Variants of a minibinder against the beta-galactosidase beta subunit

The target is the beta subunit of beta-galactosidase from Spirochaetia.

Target sequence: MLLDLLDNLEWYRLLHPKMQTVIDILDRSLPYEDAVGQHRVDNLSYQILTYMTDEQGVMQSAAERQLHVMLEGEELFSLQDDGQPLVVARFTVSSFVLVAKGEVYRHQQVLNTSCAVKKVVFRLPESEL

Starting binder sequence: MSKLEKLAEKVLEKIEEAFEEIGEPAEGLVDLESLLMWLRTIEDDIEPNDKQLQFYMYVEDKEGNYFDITVRIINKDGEYDVDVEVEKVSQ

Predicted complex (target, then binder):
């Protein structure tokens, strides 16, 4: 799990063949105006999510490599290992979280006060071939 | 000692130095084993030469204080250059 400012996303463009496509989509502001649900642009799949944060949050396993970008709101985001938080980060507007395939994370968890979150999750599978 | 274990020790040392610079105790906030386990999750991302990574950690001390830790790592010809900044945050 890696978290950085969205302004630094270009430093990571060699992480995945589709990273430049992600940058281009974000530069066009498409996720900010997109409806909740599934989208596909330039052969890249992403999902717009909305939810309210709470004290417990939600535990999930990444079925594939994912890039989360915070569009509105804030949450605690943690990498989990054997039911324990390994790394905890404040996930706020203008930042991203990169999650590897098979990593277990907790998200949707309140940072300060319960709030509405809107974020985009780009799917970046390893097998493009 | 492995290269990644040496990096974990260097990152921890820089974290401790950054806490000292702001006058806050670092004791017990980040342990070497957890740091090493986390570095293993990004190992492939730091192995390319001249690649810089920046990331954030958020920690709570036993007094209820919260801190943002910013870590920058760059691999220069098999040598890691590590820089750490710490900021105390209000809740």
């Amino acid at each position: 799990m890696l978290l950085d400012l969205l302004d630094n996303l270009e430093w990571y463009r060699l992480l995945h063949p589709k990273m430049q496509t992600v940058i281009d989509i974000l530069d066009r502001s498409l996720p900010y105006e997109d409806a909740v649900g599934q989208h596909r642009v330039d052969n890249l799949s992403y999902q717009i999510l909305t939810y309210m944060t709470d004290e417990q949050g939600v535990m999930q396993s990444a079925a594939e490599r994912q890039l989360h970008v915070m569009l509105e709101g804030e949450e605690l985001f943690s990498l989990q290992d054997d039911g324990q938080p390994l790394v905890v980060a404040r996930f706020t507007v203008s930042s991203f979280v990169l999650v590897a395939k098979g990593e277990v994370y907790r998200h949707q968890q309140v940072l300060n006060t319960s709030c509405a979150v809107k974020k985009v999750v780009f799917r970046l599978p390893e097998s493009e071939l | 000692m492995s290269k990644l274990e040496k990096l974990a020790e260097k990152v921890l040392e820089k974290i401790e130095e950054a806490f000292e610079e702001i006058g806050e105790p670092a004791e017990g906030l980040v342990d070497l084993e957890s740091l090493l386990m986390w570095l293993r999750t990004i190992e492939d991302d730091i192995e390319p030469n001249d690649k810089q990574l920046q990331f954030y950690m958020y920690v709570e001390d036993k007094e209820g204080n919260y801190f943002d830790i910013t870590v920058r790592i760059i691999n220069k010809d098999g040598e890691y250059d590590v820089d750490v900044e710490v900021e105390k945050v209000s809740q």

Every structure here is predicted, and every outcome is inferred from those predictions rather than measured.

Trial 1 puts arginine in place of Thr41, a residue on the binder's second helix that hydrogen-bonds to the backbone of target Met1. The result is a large predicted loss. The variant has no reliable binding pose, perhaps because a long, charged side chain cannot reproduce threonine's close approach to the backbone.

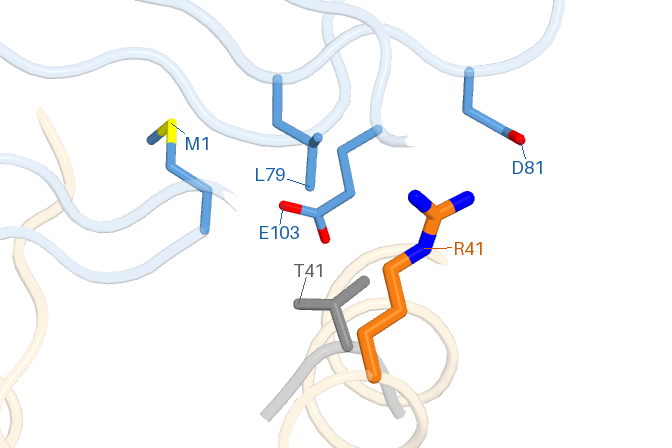
Arginine (orange) in place of Thr41 (gray), overlaid on the incumbent's pose, with target Met1, Leu79, Asp81 and Glu103 in blue. The close-ups each come from a single predicted structure, whose polar contacts are dashed; the text counts only contacts that most of the models share.

Trial 2 tests phenylalanine in place of Trp38, which sits on the same helix, hydrogen-bonds to the target's Met1 backbone and rests against its Val87. Predicted binding is sharply reduced, and the complex is uncertain. Phenylalanine lacks the indole NH, a donor that may matter in this sequence context.

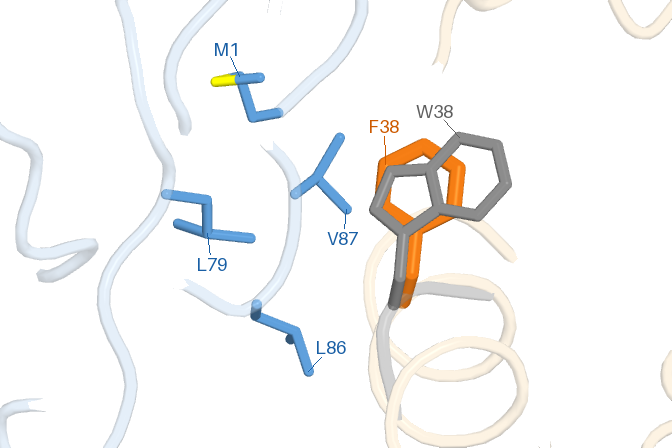
Phenylalanine in place of Trp38, overlaid on the incumbent's pose, with target Met1, Leu79, Leu86 and Val87.

Trial 3 combines threonine in place of Lys51, histidine in place of Gln54 and asparagine in place of Tyr58. Lys51 is a loop residue without a steady partner. On the binder's first strand, Gln54 hydrogen-bonds to target Asp4, while Tyr58 contacts target Leu76, Val88, Ala89, Arg90 and Leu111 and pairs with the Val88 backbone. The variant is expected to be a much weaker binder and cannot be placed reliably. Losing the tyrosine's broad packing surface is a plausible cause, but no substitution is isolated.

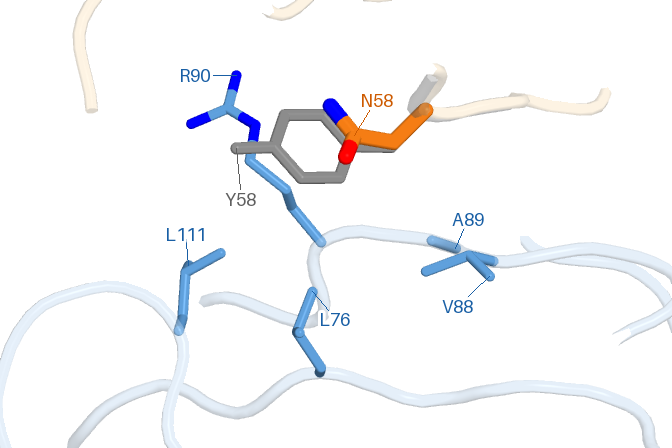
Asparagine in place of Tyr58, overlaid on the incumbent's pose, with target Leu76, Val88, Ala89, Arg90 and Leu111.

Trial 4 introduces glutamine in place of Ser34, a second-helix residue that grazes target Leu86. This is predicted to weaken binding greatly. No dependable pose emerges, and so faint a contact does not explain the loss.

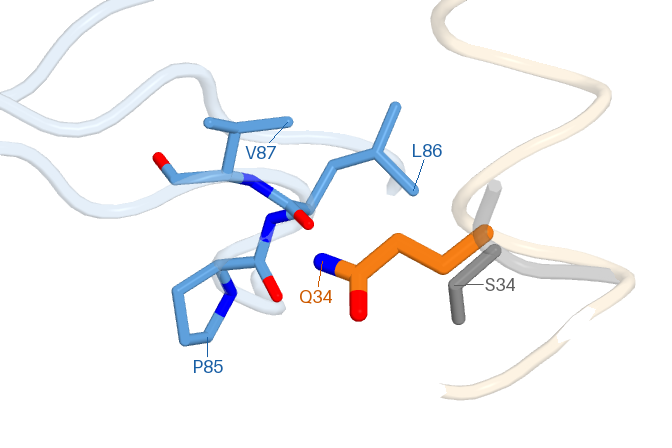
Glutamine in place of Ser34, overlaid on the incumbent's pose, with target Pro85, Leu86 and Val87.

Trial 5 puts tryptophan in place of Tyr56, a first-strand residue lying against target Leu3 and Leu5. The variant is far inferior by the score. Its contacts are uncertain, though the larger ring may keep the strand from settling beside the target's N-terminal segment.

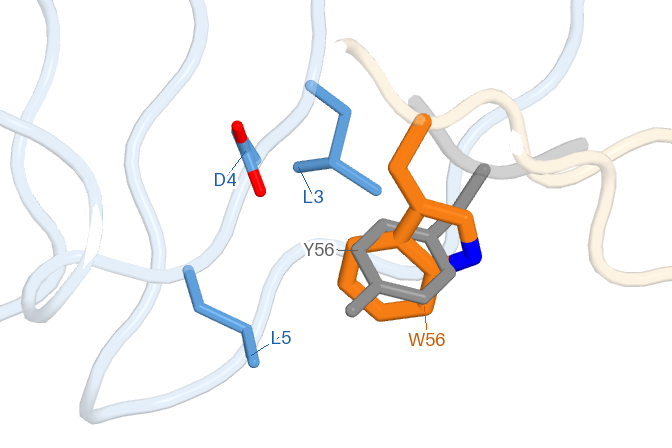
Tryptophan in place of Tyr56, with target Leu3, Asp4 and Leu5.

Trial 6 tests isoleucine in place of Gln91, the binder's last residue, which has no consistent contact with the target. A large predicted loss follows. The pose is unresolved, and the contacts offer no explanation.

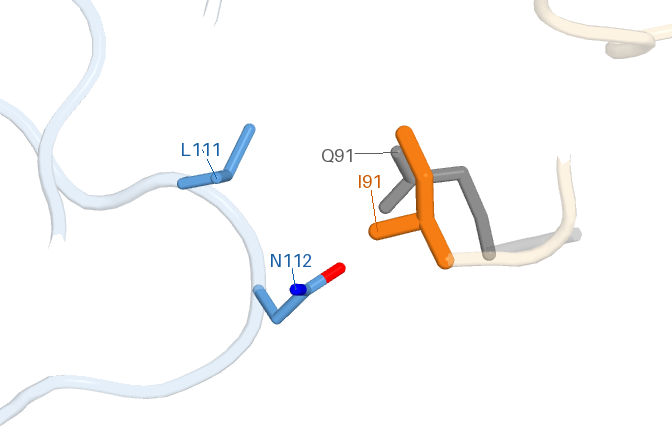
Isoleucine in place of Gln91, overlaid on the incumbent's pose, with target Leu111 and Asn112.

Trial 7 returns to that free terminus with tyrosine in place of Gln91. Predicted binding is reduced, though less severely. Again the pose is unreliable, and no lost contact at this position accounts for the result.

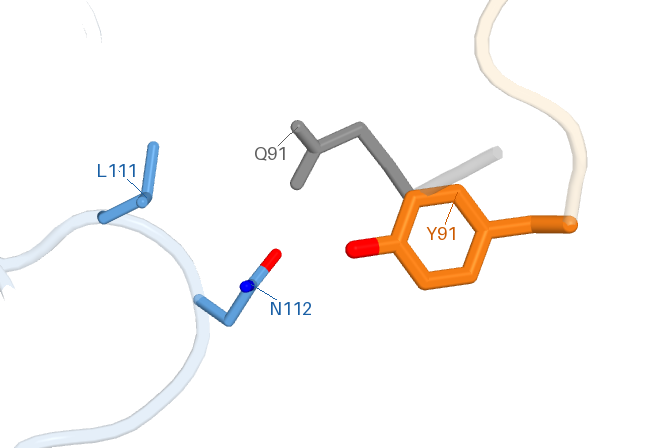
Tyrosine in place of Gln91, overlaid on the incumbent's pose, with target Leu111 and Asn112.

Trial 8 uses asparagine in place of Thr41, a hydrogen-bond partner of the target's Met1 backbone. The variant is expected to be a far weaker binder and has no well-defined pose. Since asparagine and arginine can both donate hydrogen bonds, threonine's compact, branched shape probably matters as well as its polarity.

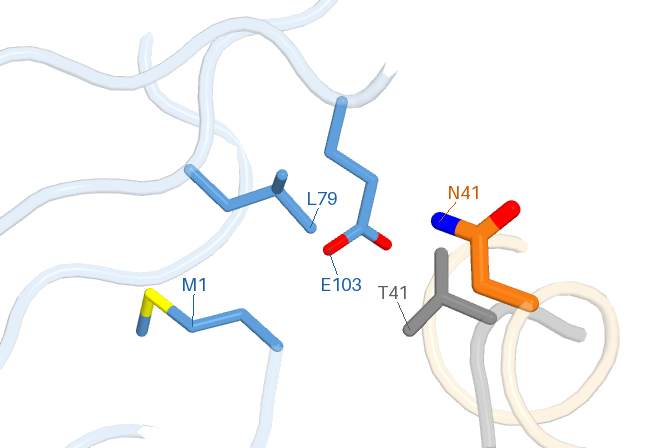
Asparagine in place of Thr41, overlaid on the incumbent's pose, with target Met1, Leu79 and Glu103.

Trial 9 puts leucine in place of Ile42, which meets target Leu2 from the second helix. The substitution is predicted to weaken binding substantially, and it leaves the complex uncertain. The two side chains are isomers, which suggests a sensitivity to where the chain branches.

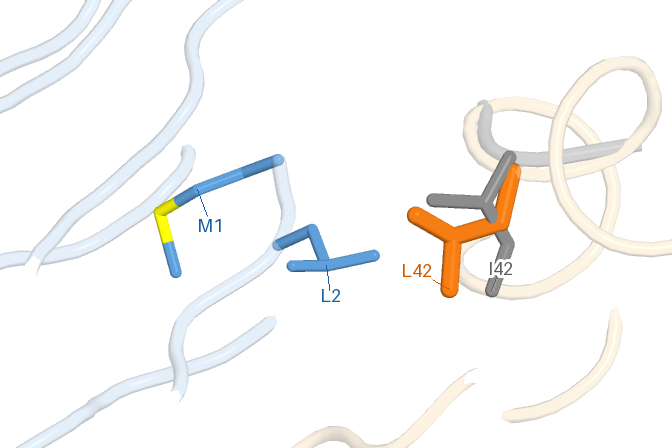
Leucine in place of Ile42, overlaid on the incumbent's pose, with target Met1 and Leu2.

Trial 10 combines methionine in place of Gln54, methionine in place of Phe55 and leucine in place of Asp68. Gln54 hydrogen-bonds to target Asp4, Phe55 brushes target Leu3, and Asp68, on the binder's second strand, lies against target Arg90 in a salt bridge. The outcome is a predicted loss, with no trustworthy pose. Nonpolar side chains cannot keep either polar interaction, which may contribute, although the three effects cannot be separated.

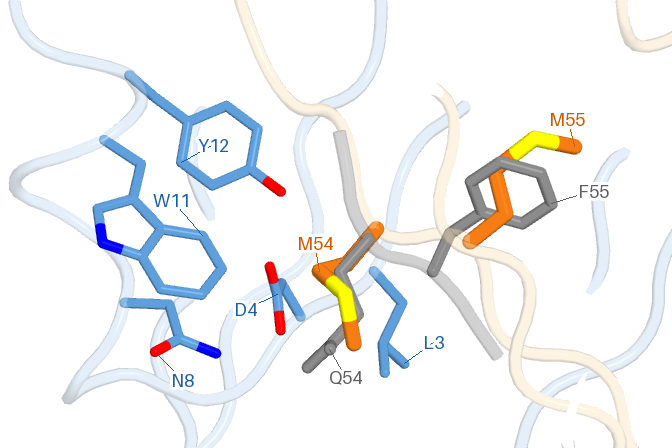
Methionines in place of Gln54 and Phe55, overlaid on the incumbent's pose, with target Leu3, Asp4, Asn8, Trp11 and Tyr12.

Trial 11 tests glycine in place of Ser34, at the fringe of target Leu86. Predicted binding is greatly reduced, and the binder's placement is unclear. Glycine may destabilize the helix, but that would not explain the similar result with glutamine, so the preference for serine remains unaccounted for.

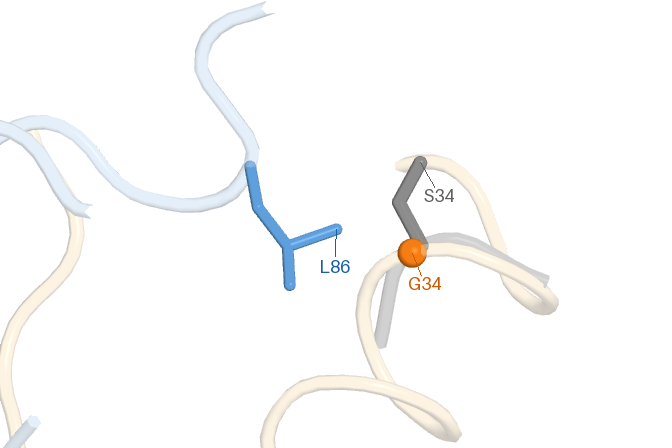
Glycine in place of Ser34, overlaid on the incumbent's pose, with target Leu86.

Trial 12 puts arginine in place of Asp68, the salt-bridge partner of target Arg90. By the score, this variant is far inferior. It yields no reliable complex, plausibly because an attractive charge pair becomes a repulsive one. The starting design is still the incumbent.

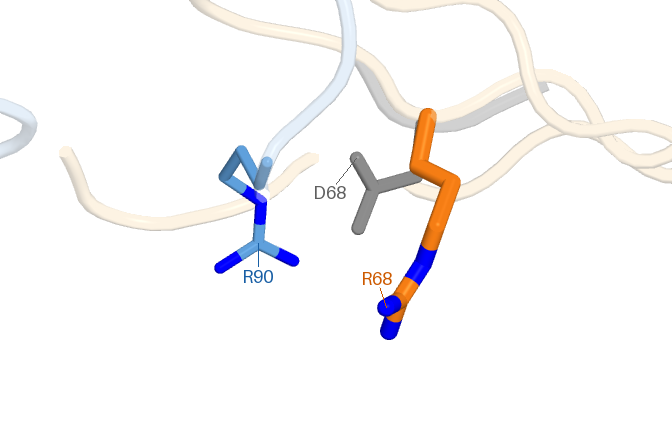
Arginine in place of Asp68, overlaid on the incumbent's pose, with target Arg90.

Trial 13 combines lysine in place of Met37, phenylalanine in place of Trp38 and proline in place of Gln52. On the second helix, Met37 touches target Asp81 and Leu86, and Trp38 engages the target's Met1 backbone and Val87. Gln52, in a loop, only skims target Trp11. The result is a large predicted gain, and all three substitutions pass into the new incumbent.

Lys37 forms a salt bridge with target Asp81 while still touching Leu86, and Phe38 rests on target Leu86 and Val87. Pro52 and the unchanged Lys51 both meet target Trp11, whereas Tyr56 loses contact with target Leu5. The new charge pair and a stiffer loop against the tryptophan are plausible contributors, but neither is isolated. Phenylalanine at position 38 gives a large predicted loss alone, so its companions apparently offset or alter its effect.

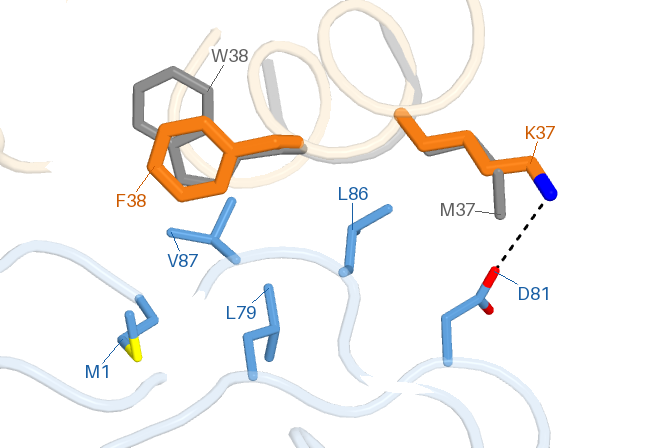
Phenylalanine in place of Trp38 and lysine in place of Met37, with target Met1, Leu79, Asp81, Leu86 and Val87.

Trial 14 combines tryptophan in place of Phe55, phenylalanine in place of Tyr56 and isoleucine in place of Asp68. In the incumbent, Phe55 grazes target Leu3, Tyr56 lies against it, and Asp68 pairs with target Arg90. The variant is expected to be a much weaker binder and is set aside. Its pose is uncertain; removal of the salt bridge or added bulk on the first strand could be responsible.

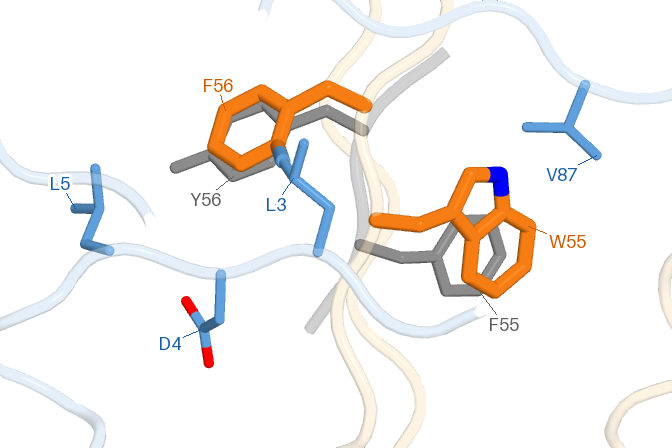
Phenylalanine in place of Tyr56 and tryptophan in place of Phe55, with target Leu3, Asp4, Leu5 and Val87.

Trial 15 puts threonine in place of Tyr56, which contacts target Leu3. This is predicted to strengthen binding greatly and is carried forward. Thr56 makes a backbone-to-backbone hydrogen bond with target Leu3. A small, beta-branched residue suits a strand and may let the two backbones draw together, consistent with the predicted loss for tryptophan here.

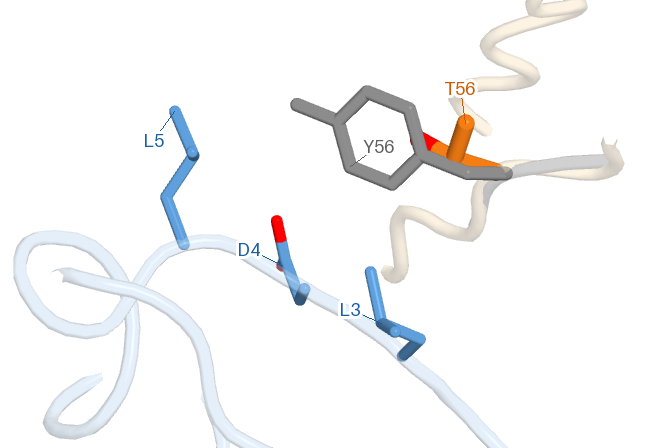
Threonine in place of Tyr56, with target Leu3, Asp4 and Leu5.

Trial 16 tests leucine in place of Asn49, a loop residue with no persistent target contact. Predicted binding is improved, and the substitution is kept. Leu49 lies against Tyr12 and Leu15 on a target helix, probably covering nonpolar surface that suits asparagine poorly.

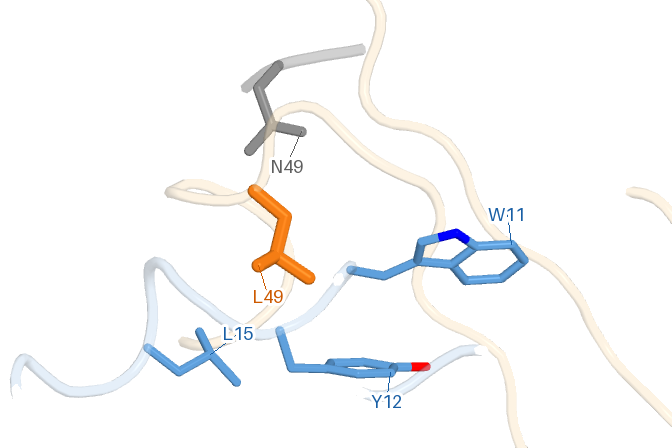
Leucine in place of Asn49, with the previous binder overlaid on the new pose and target Trp11, Tyr12 and Leu15 drawn.

The best design in the series carries Lys37, Phe38, Leu49, Pro52 and Thr56. Its interface is confidently modelled, and it is expected to be a much stronger binder than the starting design.

Final binder sequence: MSKLEKLAEKVLEKIEEAFEEIGEPAEGLVDLESLLKFLRTIEDDIEPLDKPLQFTMYVEDKEGNYFDITVRIINKDGEYDVDVEVEKVSQ

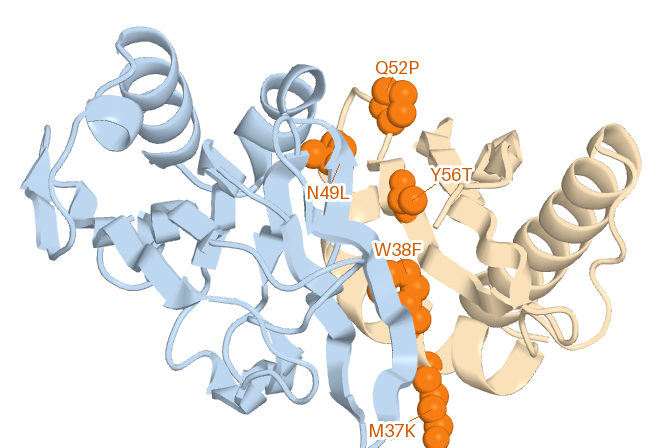
The whole final complex, with the target pale blue, the binder pale orange and side chains that differ from the start as orange spheres.

The predictions favor a binder whose first strand pairs with the target's backbone at Leu3 and Val88. That strand does best with a small, branched threonine at position 56, alongside glutamine at 54 for target Asp4 and tyrosine at 58 for the patch around target Val88, although the last two were varied only in combination. Charges should be complementary, with aspartate at 68 facing target Arg90 and lysine at 37 facing target Asp81. Threonine at 41 supplies a hydrogen bond to the target's Met1 backbone.

Nonpolar contacts complete the favored interface. Phenylalanine at 38, supported only together with Lys37 and Pro52, covers target Met1, Leu79, Leu86 and Val87, while the binder's Leu49, Pro52 and Leu53 meet the target's helical Trp11, Tyr12 and Leu15. The predictions disfavor extra bulk at 56, a positive charge at 68, and arginine or asparagine at 41. They also favor retaining Ser34, Ile42 and Gln91, where every replacement tried reduces predicted binding despite modest or absent contacts.